# Designing a nanobody against glucose-specific EIIA

The target is the glucose-specific EIIA component of the *Salmonella typhi* phosphotransferase system, which couples sugar uptake to phosphorylation.

Target sequence: GLFDKLKSLVSDDKKDTGTIEIVAPLSGEIVNIEDVPDVVFAEKIVGDGIAIKPTGNKMVAPVDGTIGKIFETNHAFSIESDSGIELFVHFGIDTVELKGEGFKRIAEEGQRVKVGDPVIEFDLPLLEEKAKSTLTPVVISNMDEIKELIKLSGSVTVGETPVIRIKK

Starting nanobody: AVQLQASGGGFVQPGGSLRLSCAASGFSIVAYTIGWFRQAPGKEREFVSAIEPLEGDTYYADSVKGRFTISRDNSKNTVYLQMNSLRAEDTATYYCAALKGFRPDVSKAEDYNYWGQGTQVTVSS

The two are predicted to dock like this:
């Protein structure tokens, strides 16, 4: 009837048709990607997104998908979402130079994961002492497949709080 | 437009060396996995080597390990394949290819979205 059609129209208008939600891969405070002290991230050469000034001690899957790369020094990983979004999470800046100190790999390359599944653990006090910066880019590397990227702000909780919404 | 241009092929005697270049335009190679593949007449295309984005981890097929070295010059937006101790079985058309980001297995040609024109390498006495 008419009410069913109206409900369908409201549902369709508010339905998440192509909106993909990226949750925080680590707890902290959202920071503009342009403020990251590395031109490769700040000028969006790798991709567009946000950074997080971390709290806590773990990085988790921000989407349902498949782990692509976990760097040999365990400071960064990539994940391809089930929806075809490639994400790259890079803890800190120049953190490859720590040669794995402060990081512990939990997931494996090629592993199927769901939002919140652990990927890498980290020792924040050590990394705050030794890293150039702990600001952690969270970027979409296949931006040419994205129609709209909405960046969120504020404090975030690992595995729970959205940081980015994407329309394909 | 994204373009890859492979060059540097030629004729060389066994034991010789060649350096191939893969010049990219329309994108920054620091954000891409760049792979070298080769195809001999009558054979399937096979993986040779790849370099990953950012830190540039490198990968090699078993048949070329120790003889070939992949490298990257970000300022020239170019990837190189240094081929030493060449053998007759290295004779092939060599292609460079690109895929954005990372994959668990860089040797899968079907994952690469952009392909350059080939450059011929012929190793013969």

The target site is a hydrophobic patch (V40, F41, I45, V46, F71, F88, V96) beside H75 and H90, with charged neighbours including K69, E72 and E86. The binder reaches it through its three variable loops, CDR1 to CDR3. Numbering is sequential along each chain.

All structures and binding outcomes here are predictions from modeled complexes, with none measured. Each variant is built on the running best and compared with it.

## Variant 1

L54->I + F102->V is predicted to be damaging. In the starting binder, L54 (CDR2) and F102 (CDR3) both rest against target F71 and F88. Branched isoleucine and small valine may fit this aromatic surface poorly, but the variant has no reliable pose to confirm that.

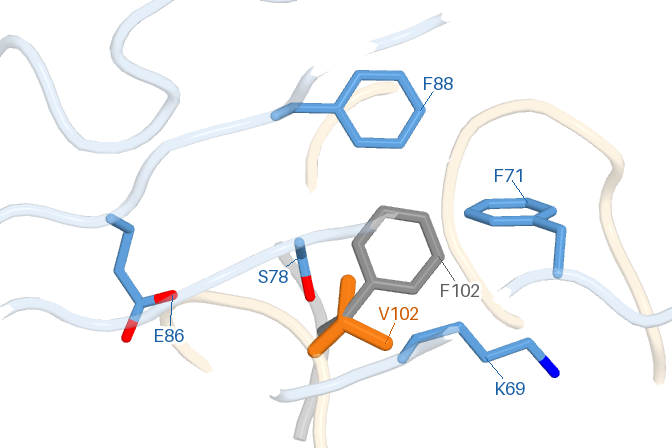
F102->V near target K69, F71 and F88, with the old side chain gray, the new one orange and target residues blue. Here and below, any dashes link polar atoms that lie close in one sampled model; some don't hold up in repeat predictions, and the text doesn't count them.

## Variant 2

With L54->M + E55->T, predicted affinity decreases. Binder E55 in CDR2 originally hydrogen-bonds to target H75 and H90 and lies against F71 and V96. Threonine is shorter and uncharged, while methionine is more flexible than leucine. Either could be costly, and the new contacts are uncertain.

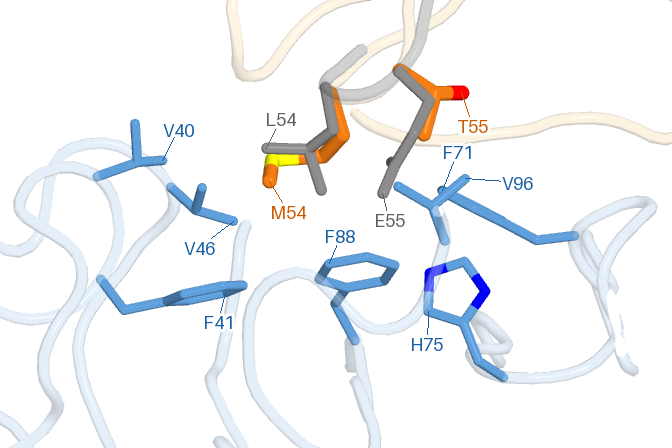
L54->M + E55->T among target V46, F71, H75, F88 and V96.

## Variant 3

G101->F + F102->H is expected to reduce affinity. In CDR3, G101 only grazes target E86 and S141, while F102 covers K69, F71, S78 and F88. The variant cannot be placed confidently; added bulk may crowd the loop, or polar histidine may suit the patch less well.

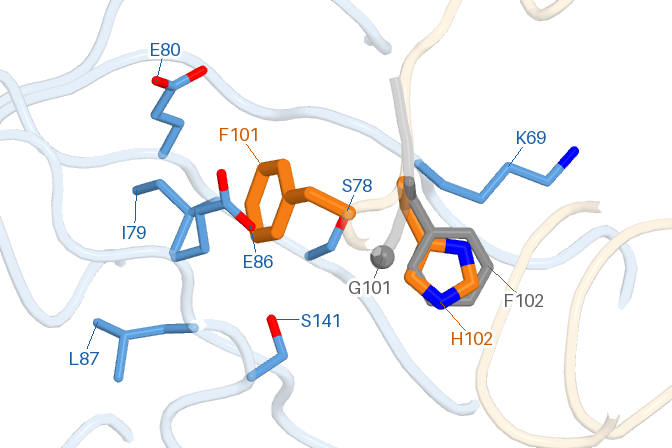
G101->F + F102->H near target K69, S78, E86 and S141.

## Variant 4

Predicted affinity probably decreases with G101->H + P104->L. Binder P104 in CDR3 originally sits against target G68 and G110. Replacing a glycine and a proline could reshape the loop, though no dependable pose shows how. The starting design remains the running best.

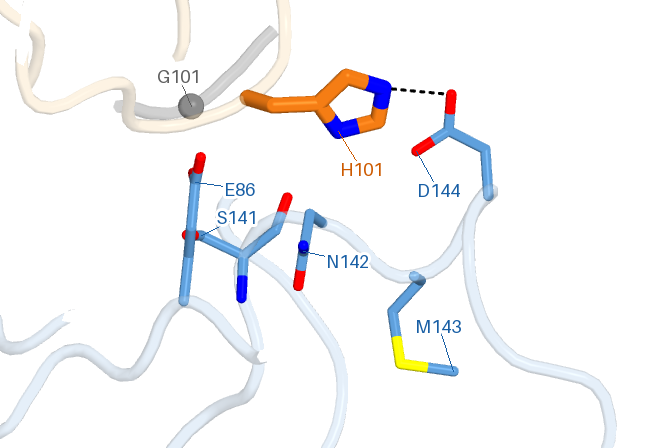
G101->H near target E86, S141 and D144, with the old binder laid onto the new pose.

## Variant 5

S28->L + N113->D is predicted to be advantageous. In CDR1, serine hardly reaches target I45, whereas leucine packs against it, a natural hydrophobic pairing. Binder position 113 in CDR3 has no stable contact before or after, and P104 loosens from target G68. The leucine offers the more visible explanation, but its effect is not isolated. Both changes are carried forward.

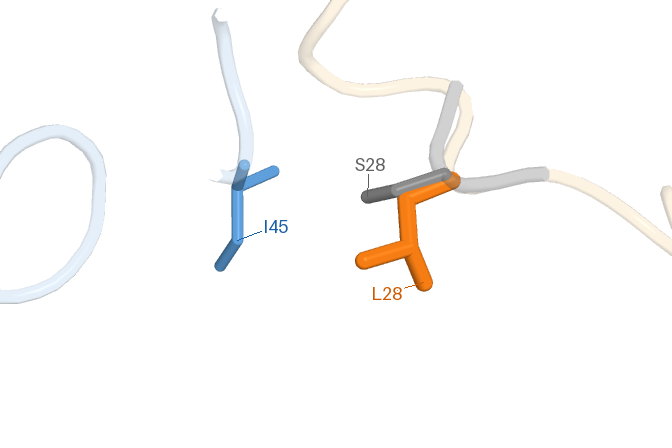
S28->L beside target I45.

## Variant 6

E55->D + P104->F is expected to reduce affinity. The shorter binder D55 keeps the hydrogen bond to target H90 but loses the one to H75, while F104 meets target E109 and G110. Elsewhere, binder K100 loses its hydrogen bond to the target S141 backbone, and binder R103 its salt bridge to E86. These polar losses may outweigh new packing on target V40 and F41.

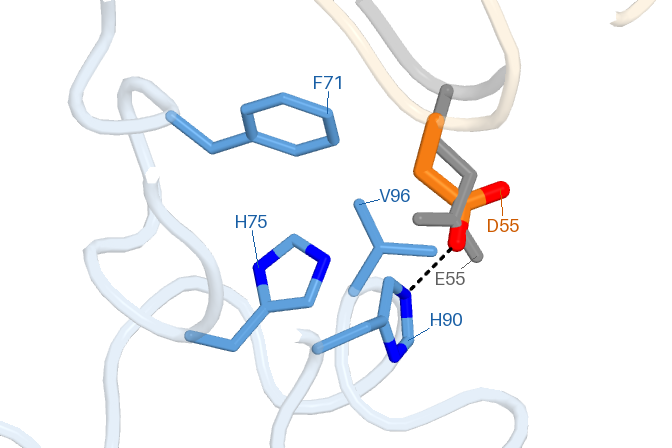
E55->D among target F71, H75, H90 and V96.

## Variant 7

For A31->L + Y59->D, predicted affinity decreases sharply. In the running best, A31 (CDR1) brushes target I45 and V46, and Y59 (CDR2) brushes target K69. Such light contacts do not explain so large a loss, and the new pose is unreliable. An acid introduced near a lysine is no guarantee of a gain.

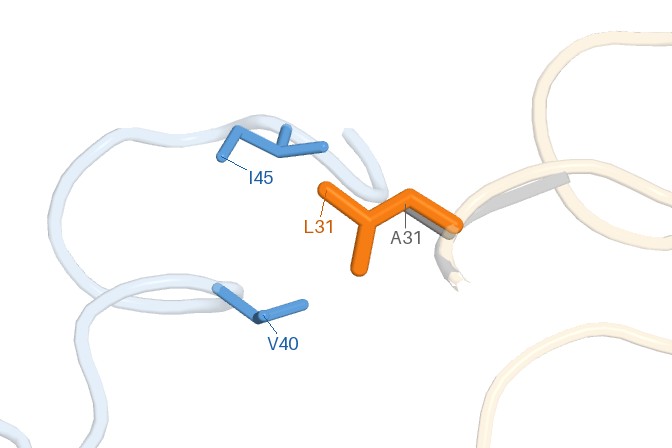
A31->L near target V40 and I45, with the old binder laid onto the new pose.

## Variant 8

K100->S + P104->N is predicted to be severely damaging. Binder K100 in CDR3 leans on target S141 and hydrogen-bonds to its backbone, while P104 skims target G68. Serine may be too short for that bond, and losing proline may loosen the loop, although the new arrangement is uncertain.

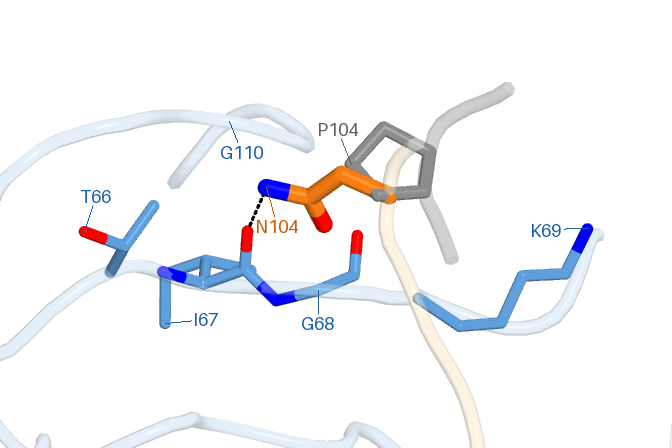
P104->N near target T66, G68 and G110.

## Variant 9

L28->F + E55->D is predicted to be tolerated, with little net effect. Binder F28 covers target I45 as leucine does, and D55 here bonds to both target histidines. Binder L54 and D57 gain packing on target F41 and K69, respectively. Both replacements seem to preserve the existing chemistry, and neither is kept.

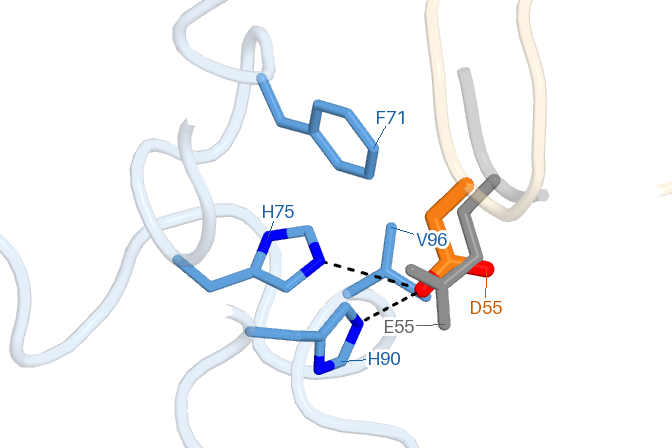
E55->D beside target H75 and H90, with F71 and V96.

## Variant 10

With A31->M + D57->N, predicted affinity is essentially unchanged. Methionine reaches target I45 and V46 more fully than alanine. In CDR2, neutral N57 packs against target K69 and E72, giving up a salt bridge to the former but avoiding like charge near the latter. Binder K100 and R103 lose their polar links, and F102 leaves target F88. Gains and losses plausibly cancel, and the running best stands.

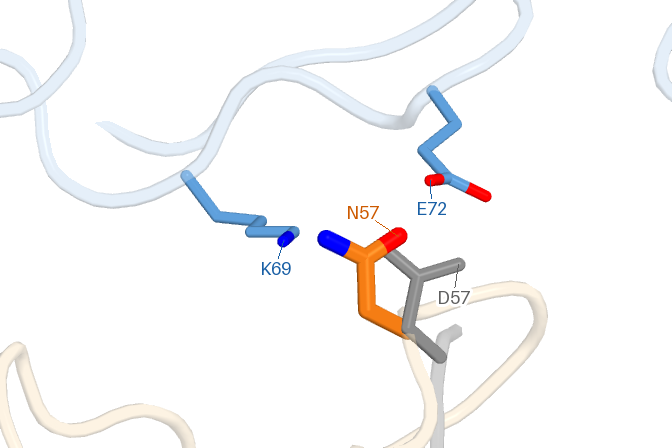
D57->N near target K69 and E72.

## Variant 11

P104->F + A109->P is expected to enhance affinity slightly. Where proline only skims target G68, the aromatic ring lies against target E109 and G110. Binder position 109 in CDR3 makes no lasting contact either way. Unlike in variant 6, F104 arrives without costing the bonds of binder K100 and R103, which may explain the difference. Both changes join the running best.

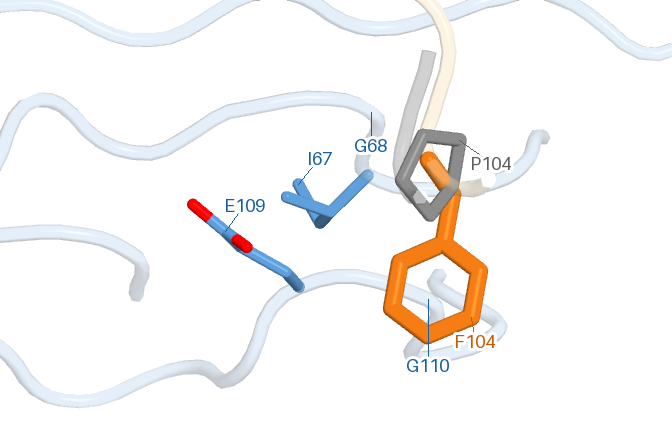
P104->F near target I67, G68, E109 and G110.

## Variant 12

L28->F + E55->D, on this new background, leaves predicted affinity about level. Binder F28 retains target I45, and D55 forms hydrogen bonds to target H75 and H90 that E55 lacks in the current model. Binder F104 shifts from target E109 toward T66 and G68, and binder A31 leaves I45. The added bonds bring no evident net benefit, and the pair is set aside.

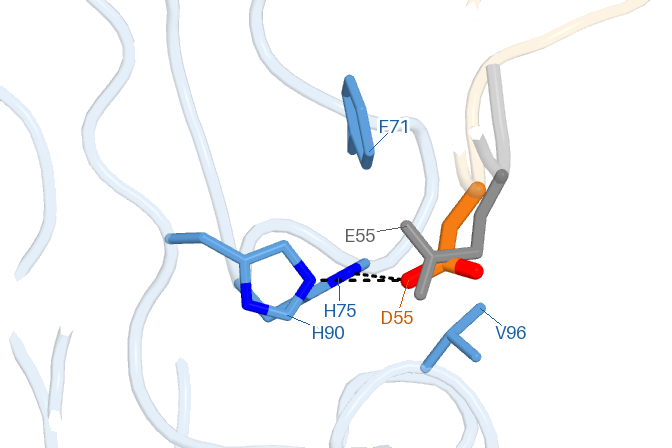
E55->D with target F71, H75, H90 and V96.

## Variant 13

With L28->F + T33->V, predicted affinity increases greatly. Binder F28 still contacts target I45, and position 33 in CDR1 has no steady partner before or after. Binder D57 gains packing on target F71 and E72 and a hydrogen bond to the E72 backbone. Meanwhile, binder E52 loses its salt bridge to target K69, and L54 slips off target F71.

Since F28 gives no gain when paired with D55, V33 may be helping by repositioning the loops, but no variant tests it alone. Both changes are kept.

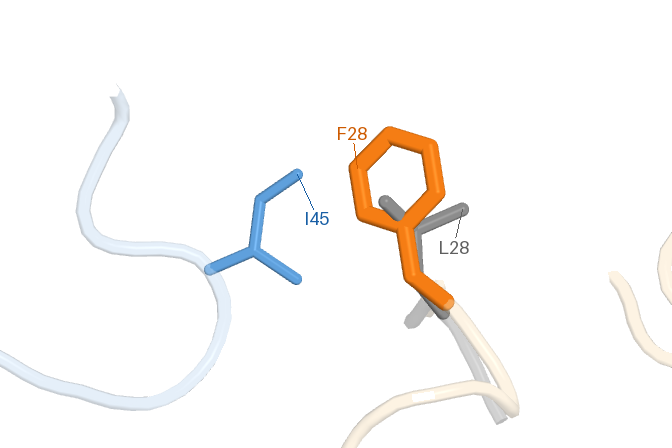
L28->F beside target I45.

## Variant 14

D57->Q + F104->R is predicted to be damaging. Glutamine only brushes the target, giving up aspartate's salt bridge to K69 and hydrogen bond to the E72 backbone. Arginine covers target G68, E109 and G110 as phenylalanine does. The contacts point toward position 57, though arginine's charge could matter, and binder K100 also loses its bond to target S141.

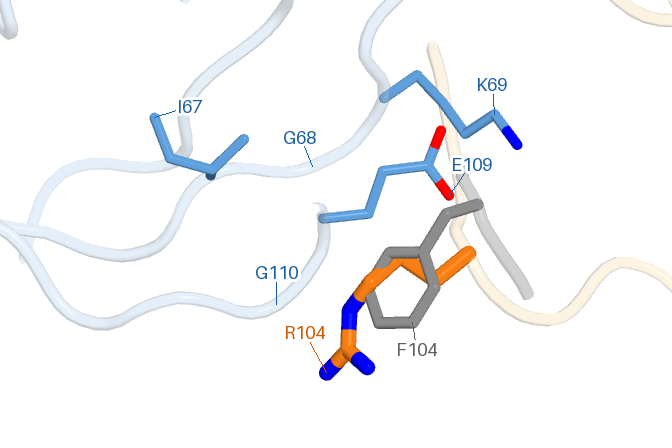
F104->R near target G68, K69, E109 and G110.

## Variant 15

E55->F + F104->Y is expected to reduce affinity greatly. Binder E55 currently packs only against target V96; phenylalanine adds F71, H75 and H90. Tyrosine preserves the contacts at position 104. However, binder D57 loses its packing on target K69 and F71 and its bond to E72. A bulky ring beside the histidines may displace CDR2, so more contact at one position need not help the whole.

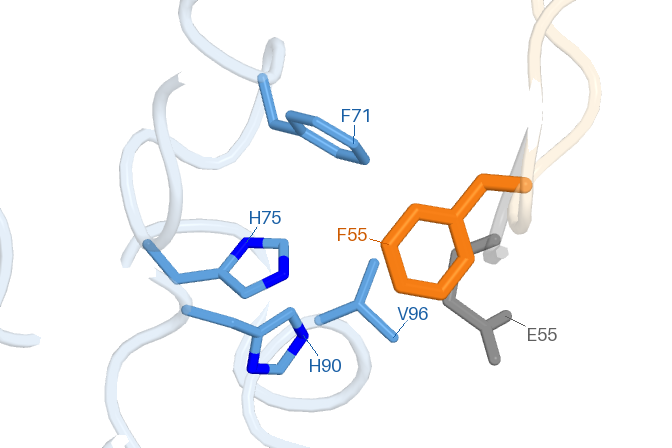
E55->F among target F71, H75, H90 and V96.

## Variant 16

P53->G + D105->E is predicted to be advantageous. In CDR2, proline grazes target F71 and glycine makes no stable contact; position 105 in CDR3 has none in either form. Binder F102 gains a backbone hydrogen bond to target S78 and packing on S141. Binder A31 moves from target I45 to V46, while L54 and D57 lose some packing. The benefit is presumably indirect, through loop shape. Both changes are retained.

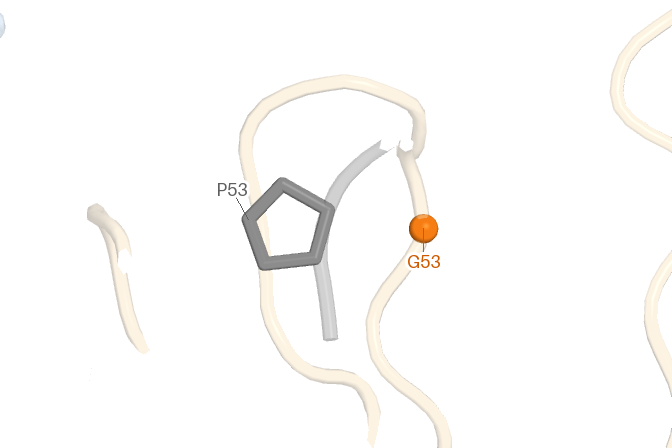
P53->G, with no target residue close enough to draw.

## The final design

Variant 16 is the overall best, with far higher predicted affinity than the start and a confidently modeled interface. It carries S28->F + T33->V + P53->G + P104->F + D105->E + A109->P + N113->D.

Final sequence: AVQLQASGGGFVQPGGSLRLSCAASGFFIVAYVIGWFRQAPGKEREFVSAIEGLEGDTYYADSVKGRFTISRDNSKNTVYLQMNSLRAEDTATYYCAALKGFRFEVSKPEDYDYWGQGTQVTVSS

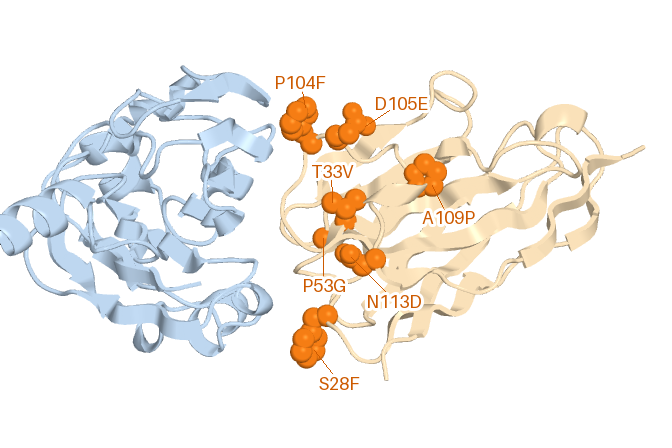
The final complex, with the target pale blue, the binder pale orange and side chains that differ from the start as orange spheres.

## What this target wants

The predictions favor hydrophobic side chains across the patch: binder F102 on target V46, F71 and F88, binder L54 on F88, and leucine or phenylalanine at binder 28 against I45. Binder F104 suits target G68, E109 and G110, although its value depends on accompanying changes.

They also favor an acid at binder 55 facing target H75 and H90, aspartate at binder 57 for target K69 and the E72 backbone, and binder R103 paired with target E86. Positions without steady contacts deserve attention too, since every predicted gain includes one.

The models argue against a bulky ring at binder 55, a smaller or polar replacement for F102, large residues in place of G101, and glutamine at 57. The pairs A31->L + Y59->D and K100->S + P104->N are predicted to be especially costly. Because all changes come in pairs, each single-position preference remains an inference.